The target is a DOMON domain-containing protein from Elysia chlorotica.

Target sequence: MLVPTTATILMLCVSSLLHTTHGQVCQPPQSESVYFLTSTLEDLYVATDYSQGKTLVVFGDGPQGDTWFLVDTVSRNTYYSNPEDGCVYAQFSPEQNELVSQIWSQCLPSDAELERSGDVDFYHMERPGFDWLVGMKPVPDTDYFYKHFSRINSYGVYKVPDESSFGLVYQYSVGLSDPSVFDRDLSACVEGPHNMF

Starting minibinder sequence: SLHINLLATHMEKLIEVREVIKEKNLSGNVKKELKLAIKKFLKIYKKYKKKLEKNPSEEIIEELGEELQEIIEEVKKAETAEEIKEILS

Backbone model:
């Protein structure tokens, strides 16, 4: 009986994985940062945990602000809370979910094109109806990178920031100083439209 | 892709001036200086973006880089946080 087939298949799969492309551009599993949105001159605190599929954005330079949104790519829900309107949530459409999963993914898409290399590597990515440019900077002493700069242009029906709006991360940390930062009281949230995307 | 290179030049210079401001740390809280730098550099970038739209040319990208570099050199020479704020205002 010729039964090295399972071991042979496993060896071929392992060999194939060992020969995958090097230098995939990926961010750490967890991070927190302060992000500056140039169109409004607003500070945004951003905490991300890719293992949970969660990103929290809080207006201000820390997690204590009373205006925030939480993106949960596992449930595909986005929550938005402010003092005037309370908490609202909506589920991503399939188109929104695909966009969110590429914009806020841990690793850059495989078709990202390196436009300019230096202390910061600039990658350009195009999709129907938009493109974006990201500046990736190495995390010291790791194989990870982080988004130092991000700009998204929209040409279509998707509601993303206009071409003059981009984000600059000017404080960045690997990991989360408080892992409970994602613990938000969602019980008061009401389903409804919001224009987060 | 002239427009992508214009934006990349803008961001490279903004990153550079940010690192200069942070390294100098003249006020002990450089957030105001950083926000002023972002605002001034964005205003200058928008001027050159409009020029590039009218006359696509790599020379316009070089002019942006030179104008921003002059400001960076002034910030490097500043000895007080007030001088930095004046340069960037």
């Amino acid at each position: 009986m010729l039964v090295p087939t399972t071991a042979t298949i496993l060896m071929l799969c392992v060999s194939s994985l060992l020969h995958t492309t090097h230098g995939q551009v990926c961010q750490p599993p967890q991070s927190e940062s302060v992000y500056f949105l140039t169109s409004t001159l607003e500070d945004l605190y951003v905490a991300t945990d890719y293992s949970q599929g969660k990103t929290l954005v809080v207006f201000g330079d820390g997690p204590q602000g009373d205006t925030w949104f939480l993106v949960d790519t596992v449930s595909r829900n986005t929550y938005y809370s402010n003092p005037e309107d309370g908490c609202v949530y909506a589920q991503f459409s399939p188109e929104q979910n695909e966009l969110v999963s590429q914009i806020w993914s841990q690793c850059l898409p495989s078709d990202a094109e390196l436009e300019r290399s230096g202390d910061v590597d600039f990658y350009h990515m195009e999709r129907p109806g938009f493109d974006w440019l990201v500046g990736m900077k190495p995390v010291p002493d790791t194989d990870y990178f982080y988004k130092h700069f991000s700009r998204i242009n929209s040409y279509g029906v998707y509601k993303v920031p206009d071409e003059s709006s981009f984000g600059l991360v000017y404080q960045y940390s690997v990991g989360l100083s408080d892992p409970s930062v994602f613990d938000r009281d969602l019980s008061a949230c009401v389903e409804g439209p919001h224009n987060m995307f | 892709s002239l427009h992508i290179n214009l934006l990349a030049t803008h961001m490279e210079k903004l990153i550079e001036v940010r690192e200069v401001i942070k390294e100098k740390n003249l006020s002990g809280n450089v957030k105001k200086e950083l926000k002023l730098a972002i605002k001034k550099f964005l205003k200058i970038y928008k001027k050159y973006k409009k020029k590039l739209e009218k006359n696509p040319s790599e020379e316009i990208i070089e002019e942006l880089g030179e104008e921003l570099q002059e400001i960076i050199e002034e910030v490097k020479k500043a000895e007080t946080a007030e001088e930095i704020k004046e340069i960037l205002s």

All the structures and binding effects described here are predicted by computation, and none has been measured.

The first trial changes Ile38 to Phe and Lys49 to His in the binder's second helix, and predicted binding stays about the same. Phe38 keeps the contact with the target's Phe36 and trades Thr38 for Leu168, while His49 gives up a salt bridge to the target's Glu163. Unless the effects cancel, this greasy patch accepts a ring and that bridge is dispensable. Neither mutation is kept.

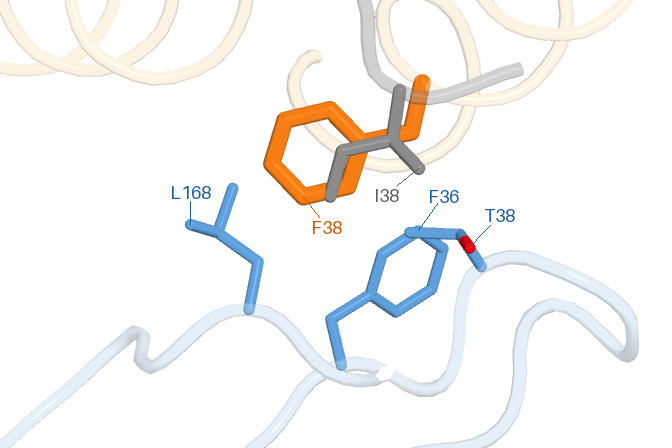
Ile38 to Phe near the target's Phe36, Thr38 and Leu168, with the old side chain gray, the new one orange and target residues blue. Each close-up shows one of several predicted models, with close polar atoms joined by dashes; the text counts only contacts that most of the models share.

Ala8 to Ile, in the first helix, is predicted to strengthen binding greatly. Alanine touches the target's Arg116 and Phe122, and isoleucine reaches Glu115 and Leu133 as well. The larger hydrophobic side chain probably fills space that a methyl group leaves empty. This becomes the best design so far.

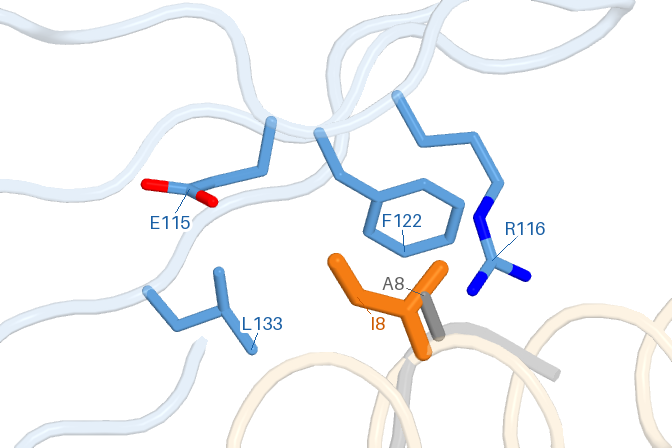
Ala8 to Ile among the target's Glu115, Arg116, Phe122 and Leu133.

For Asn5 to Phe with Glu12 to Asp, both in the first helix, the predicted effect is strongly negative. Both original residues hold the target's Arg116, Asn5 by hydrogen bonding and Glu12 by a salt bridge. Phenylalanine's ring cannot replace that hydrogen bonding, and aspartate may be too short for the bridge. The variant has no reliable binding mode to test either idea against, and it is dropped.

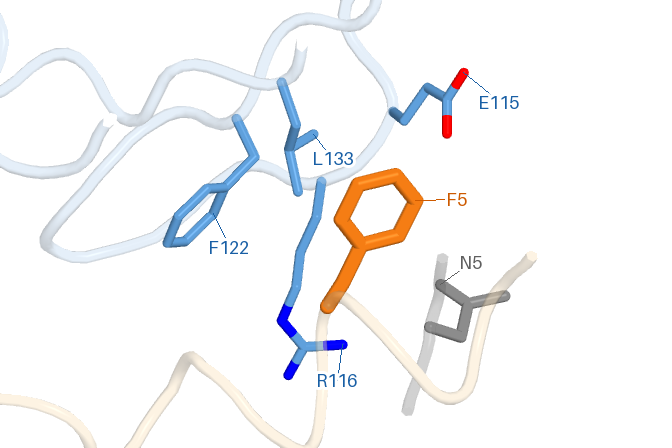
Asn5 to Phe, with the target's Glu115, Arg116, Phe122 and Leu133.

Ile4 to Ala and Lys31 to Leu, one in each helix, are together predicted to weaken binding severely. In the best design so far, Ile4 rests against the target's Glu115 and His124, while Lys31 lies along Phe36 and Tyr170 and pairs with Asp43 and Asp61. The mutations remove bulk at one site and charge at the other. Either could be responsible, and the model cannot place this variant with confidence.

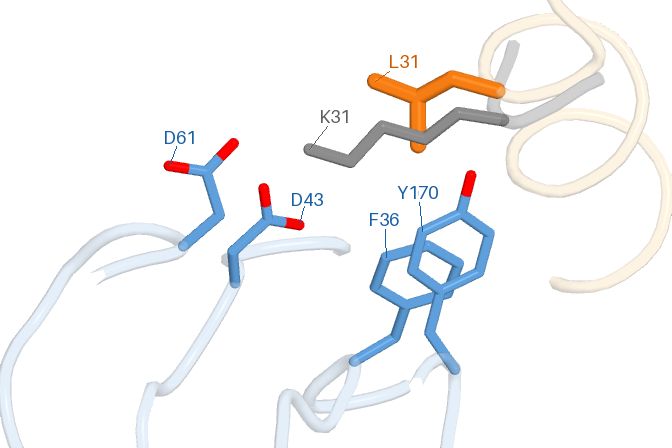
Lys31 to Leu laid onto the earlier design's pose, near the target's Phe36, Asp43, Asp61 and Tyr170.

Next come Ile8 to Ala and Ile21 to Leu in the first helix, with a negative predicted effect. Ala8 no longer reaches the target's Glu115 and Leu133, and the binder's Asn5 loses a hydrogen bond to Arg116. Position 21 has no lasting contact with the target in either form, so the reversal at position 8 is the likely cause. Ile8 stays.

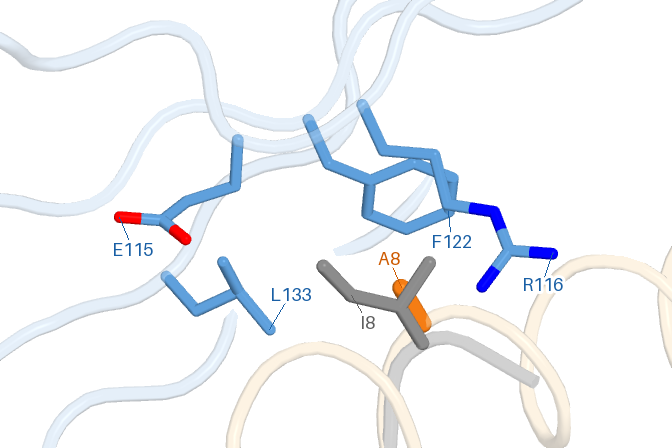
Ile8 to Ala beside the target's Glu115, Arg116, Phe122 and Leu133.

Met11 to Arg, alone in the first helix, is predicted to weaken binding sharply. Methionine nestles among the target's Phe122, Phe149 and Phe166, an aromatic cluster well suited to a flexible nonpolar chain. Arginine would presumably have to bury its charge there, and no convincing complex emerges. Met11 is retained.

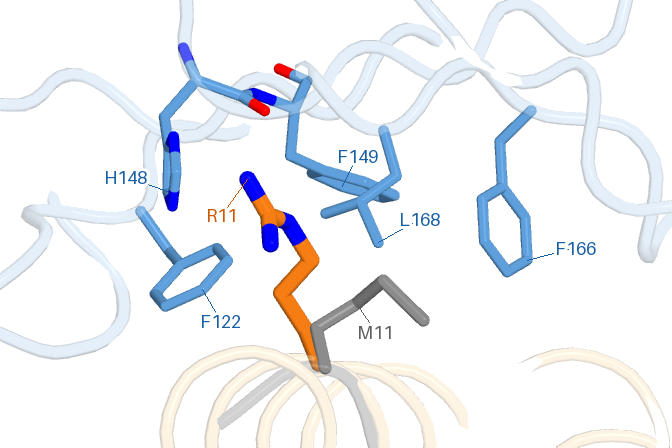
Met11 to Arg laid onto the earlier design's pose, among the target's Phe122, His148, Phe149, Phe166 and Leu168.

With Lys31 to Glu and Leu42 to Trp in the second helix, the predicted effect is large and negative. Glu31 puts a negative charge beside the target's Asp43, where lysine formed a salt bridge, and the binder's Leu34 and Lys35 lose contacts nearby. Trp42 reaches the target's Phe166, whereas leucine only grazed Thr38 and Ser164. The tryptophan's share is unknown, but both replacements of Lys31 remove its positive charge, which suggests that this acidic spot wants one. The pair is discarded.

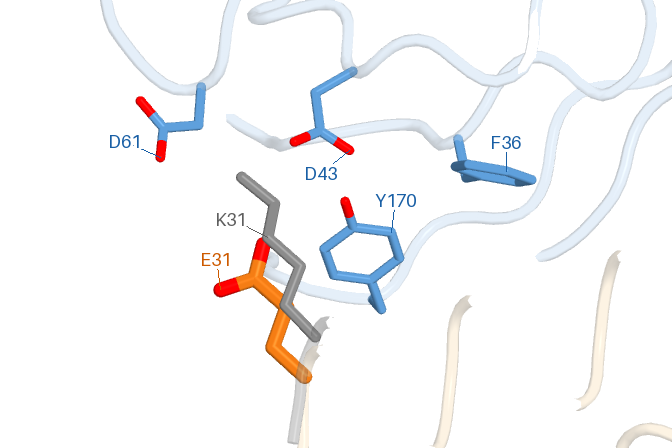
Lys31 to Glu near the target's Phe36, Asp43, Asp61 and Tyr170.

Ile38 to Lys is predicted to weaken binding. Isoleucine covers the target's Phe36, Thr38, Leu41 and Leu168. With lysine the binder sits differently, touching Ser39 and Leu41 and hydrogen bonding to the Ser39 backbone. That bond apparently does not repay the lost hydrophobic packing, so Ile38 remains.

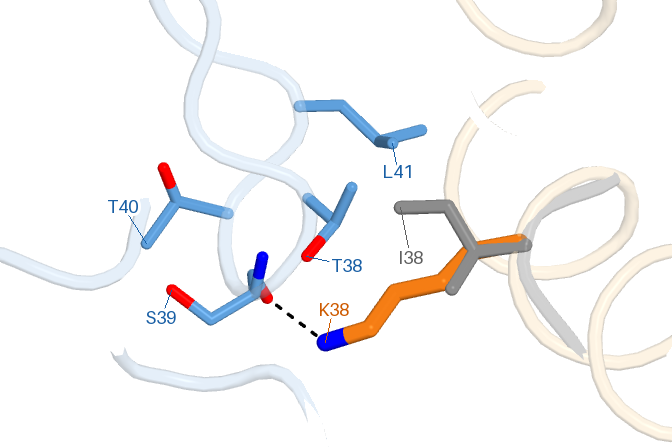
Ile38 to Lys, with the old binder laid onto the new pose, near the target's Thr38, Ser39, Thr40 and Leu41.

Ile38 to Val leaves predicted binding essentially unchanged. The shorter side chain still meets the target's Thr38 and Leu41 but falls short of Phe36 and Leu168. Taken with phenylalanine and lysine, this suggests that nonpolar character matters more here than exact size. The best design so far keeps isoleucine.

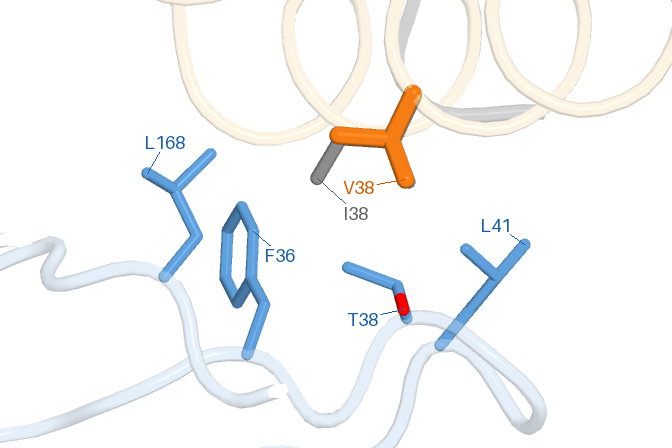
Ile38 to Val beside the target's Phe36, Thr38, Leu41 and Leu168.

The predicted effect of Glu12 to Ala with Leu14 to Pro, in the first helix, is negative. Ala12 cannot pair with the target's Arg116, and Pro14 merely brushes Phe166 where leucine lay against Leu168. The binder shifts, and its Ile4 comes away from the target's Glu115 and His124. Proline tends to distort helices, so both mutations are plausible causes, and neither is kept.

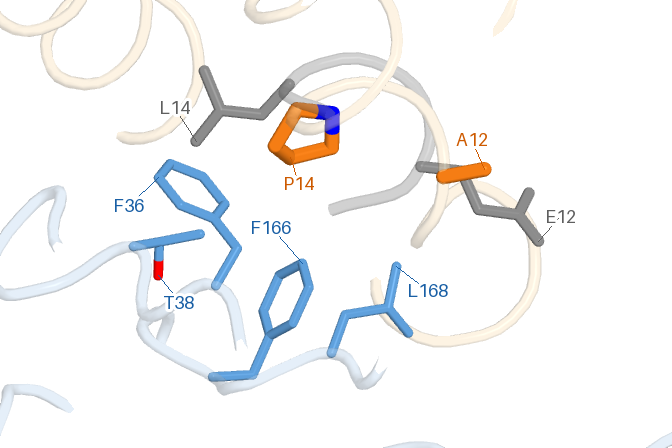
Glu12 to Ala and Leu14 to Pro, with the old binder laid onto the new pose, near the target's Phe36, Thr38, Phe166 and Leu168.

Asn5 to Gln with Leu7 to Lys, also in the first helix, is predicted to strengthen binding. Gln5 still hydrogen bonds to the target's Arg116. Lys7 keeps leucine's packing against Leu133 and Arg151, as its long hydrocarbon stem allows, and adds a backbone hydrogen bond with Arg151. The binder's His10 and Met11 also gain contacts with that arginine. The gain may come from a closer fit there, though neither mutation is tested alone. Both enter the best design so far.

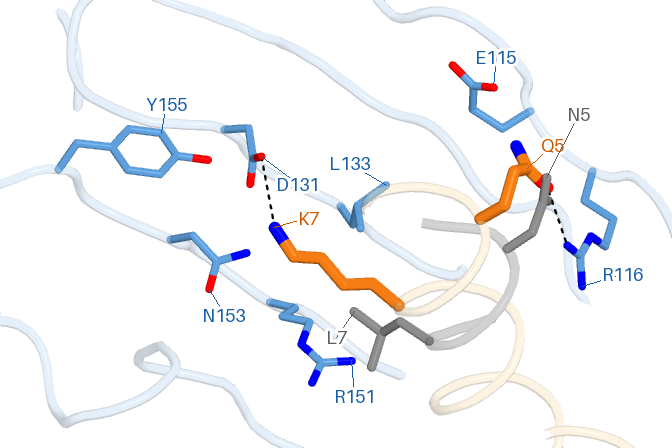
Leu7 to Lys and Asn5 to Gln, with the target's Glu115, Arg116, Asp131, Leu133, Arg151, Asn153 and Tyr155.

For Gln5 to Tyr and Arg18 to Asn, again in the first helix, the predicted effect is positive. Tyr5 gives up the hydrogen bond to the target's Arg116 and only skims Glu115. Asn18 hardly meets Leu168, whereas arginine lay against His148, Leu168 and Val169 and bonded to the backbone of Val169 and Tyr170. Elsewhere, the binder's Ile4, Lys7 and Met11 gain the target's Leu133, Glu163 and Phe166 respectively, but lose or trade other contacts along that stretch. The contacts do not really explain the improvement. Both mutations are carried forward, and since position 5 accepts a ring here, Asp12 looks the likelier problem in the earlier pairing with Phe5.

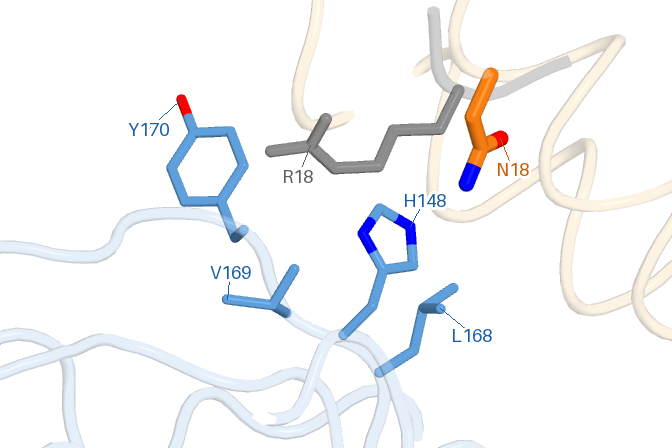
Arg18 to Asn near the target's His148, Leu168, Val169 and Tyr170.

Glu12 to Tyr with Lys39 to Asn, one in each helix, is predicted to weaken binding greatly. Tyr12 still lies against the target's Arg116 and Phe122 but cannot form the salt bridge, and Asn39 nearly loses lysine's contact with Leu41. Packing alone may be insufficient at position 12, although Asn39 could contribute to the loss. The pair is set aside.

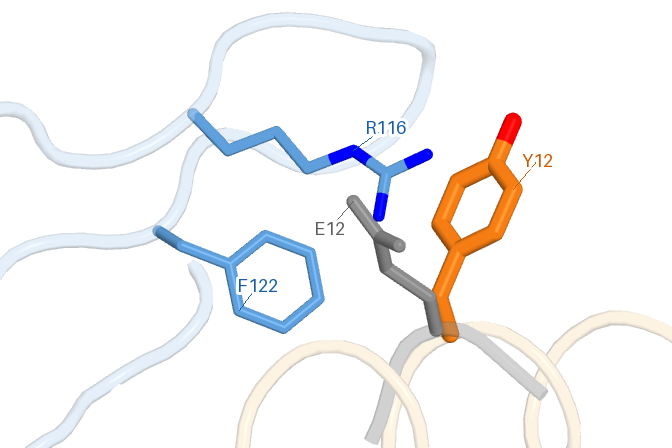
Glu12 to Tyr beside the target's Arg116 and Phe122.

Ile4 to Val in the first helix and Tyr45 to Phe in the second have a roughly neutral predicted effect. Val4 keeps the target's His124 but not Leu133. Phe45, lacking the hydroxyl that bonded to the target's Glu163, settles against Arg151 and Ser164. These conservative changes seem to preserve enough packing, but the best design so far stays as it is.

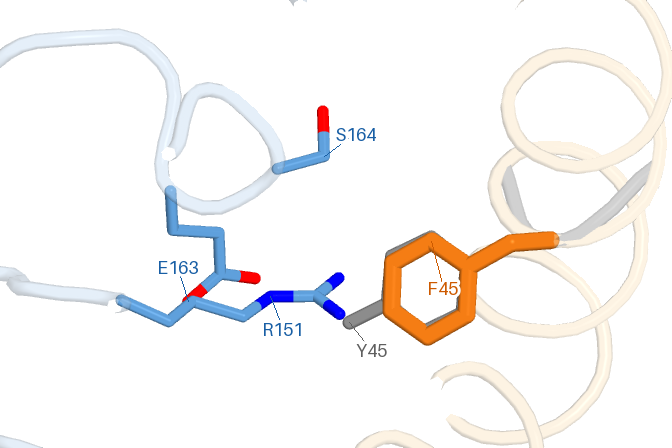
Tyr45 to Phe near the target's Arg151, Glu163 and Ser164.

Glu12 to Pro on its own has a strongly negative predicted effect. The contacts with the target's Arg116 and Phe122 disappear, and the binder adopts another pose. Proline may disturb the helix as well as removing the charge. Still, every variant that replaces Glu12 fares worse, which fits a need for both glutamate's charge and its reach. Glu12 stays.

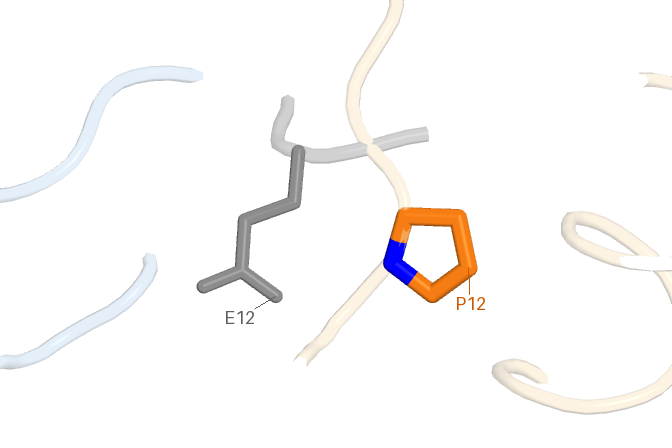
Glu12 to Pro, with the old binder laid onto the new pose and no target residue near enough to draw.

Ile4 to Ser in the first helix, with Leu34 to Val in the second, is predicted to weaken binding by a wide margin. Ser4 swaps packing on the target's His124 and Leu133 for a hydrogen bond to Glu115, and Val34 keeps Phe36 but loses Tyr170. Position 4 may need some hydrophobic bulk, since valine is tolerated while the alanine and serine variants are not, but each comes with a second mutation. Neither change is kept.

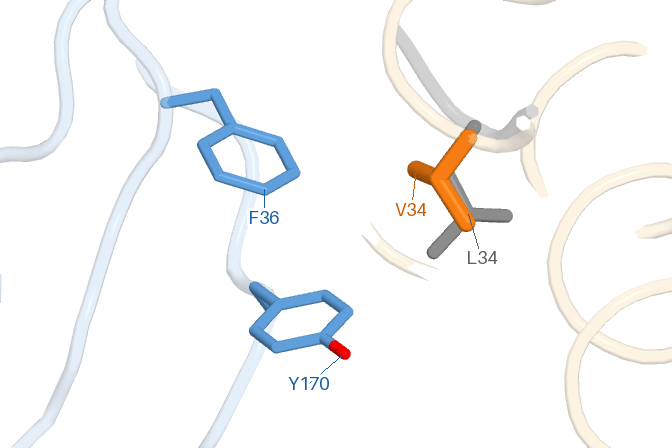
Leu34 to Val beside the target's Phe36 and Tyr170.

The best design overall carries Asn5 to Tyr, Leu7 to Lys, Ala8 to Ile and Arg18 to Asn. It is predicted to bind far more strongly than the starting design, with a confidently modelled interface.

Final sequence: SLHIYLKITHMEKLIEVNEVIKEKNLSGNVKKELKLAIKKFLKIYKKYKKKLEKNPSEEIIEELGEELQEIIEEVKKAETAEEIKEILS

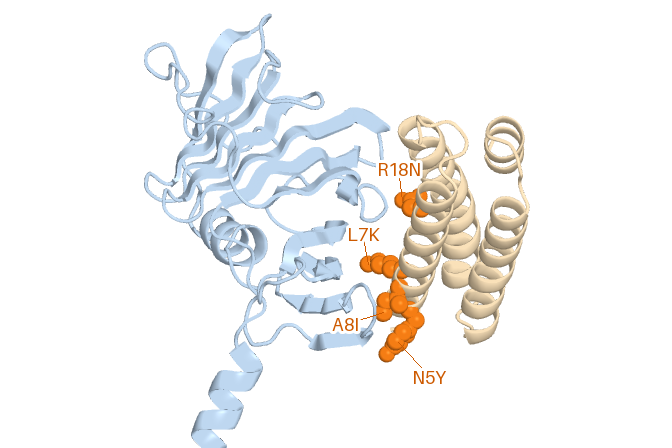
The final complex, with the target pale blue, the binder pale orange and the side chains that differ from the start as orange spheres.

Against this target, the predictions favor a hydrophobic core with well-placed charges around it. On the binder's first helix, the clearest evidence supports isoleucine at 8, against the target's Phe122 and Leu133, and methionine at 11 in the aromatic cluster. Evidence mostly from paired mutations supports a branched nonpolar residue at 4, glutamate at 12 for the target's Arg116, and lysine at 7, which in the final model pairs with the target's Asp131.

On the second helix, they favor lysine at 31 facing the target's Asp43 and Asp61, a nonpolar residue at 38, and perhaps leucine at 34 against Phe36 and Tyr170. The polar contacts made by binder positions 5, 18, 45 and 49 appear replaceable. The changes to avoid are a charge at 11 or 38, an acid at 31, small side chains at 4 or 8, and proline within the first helix.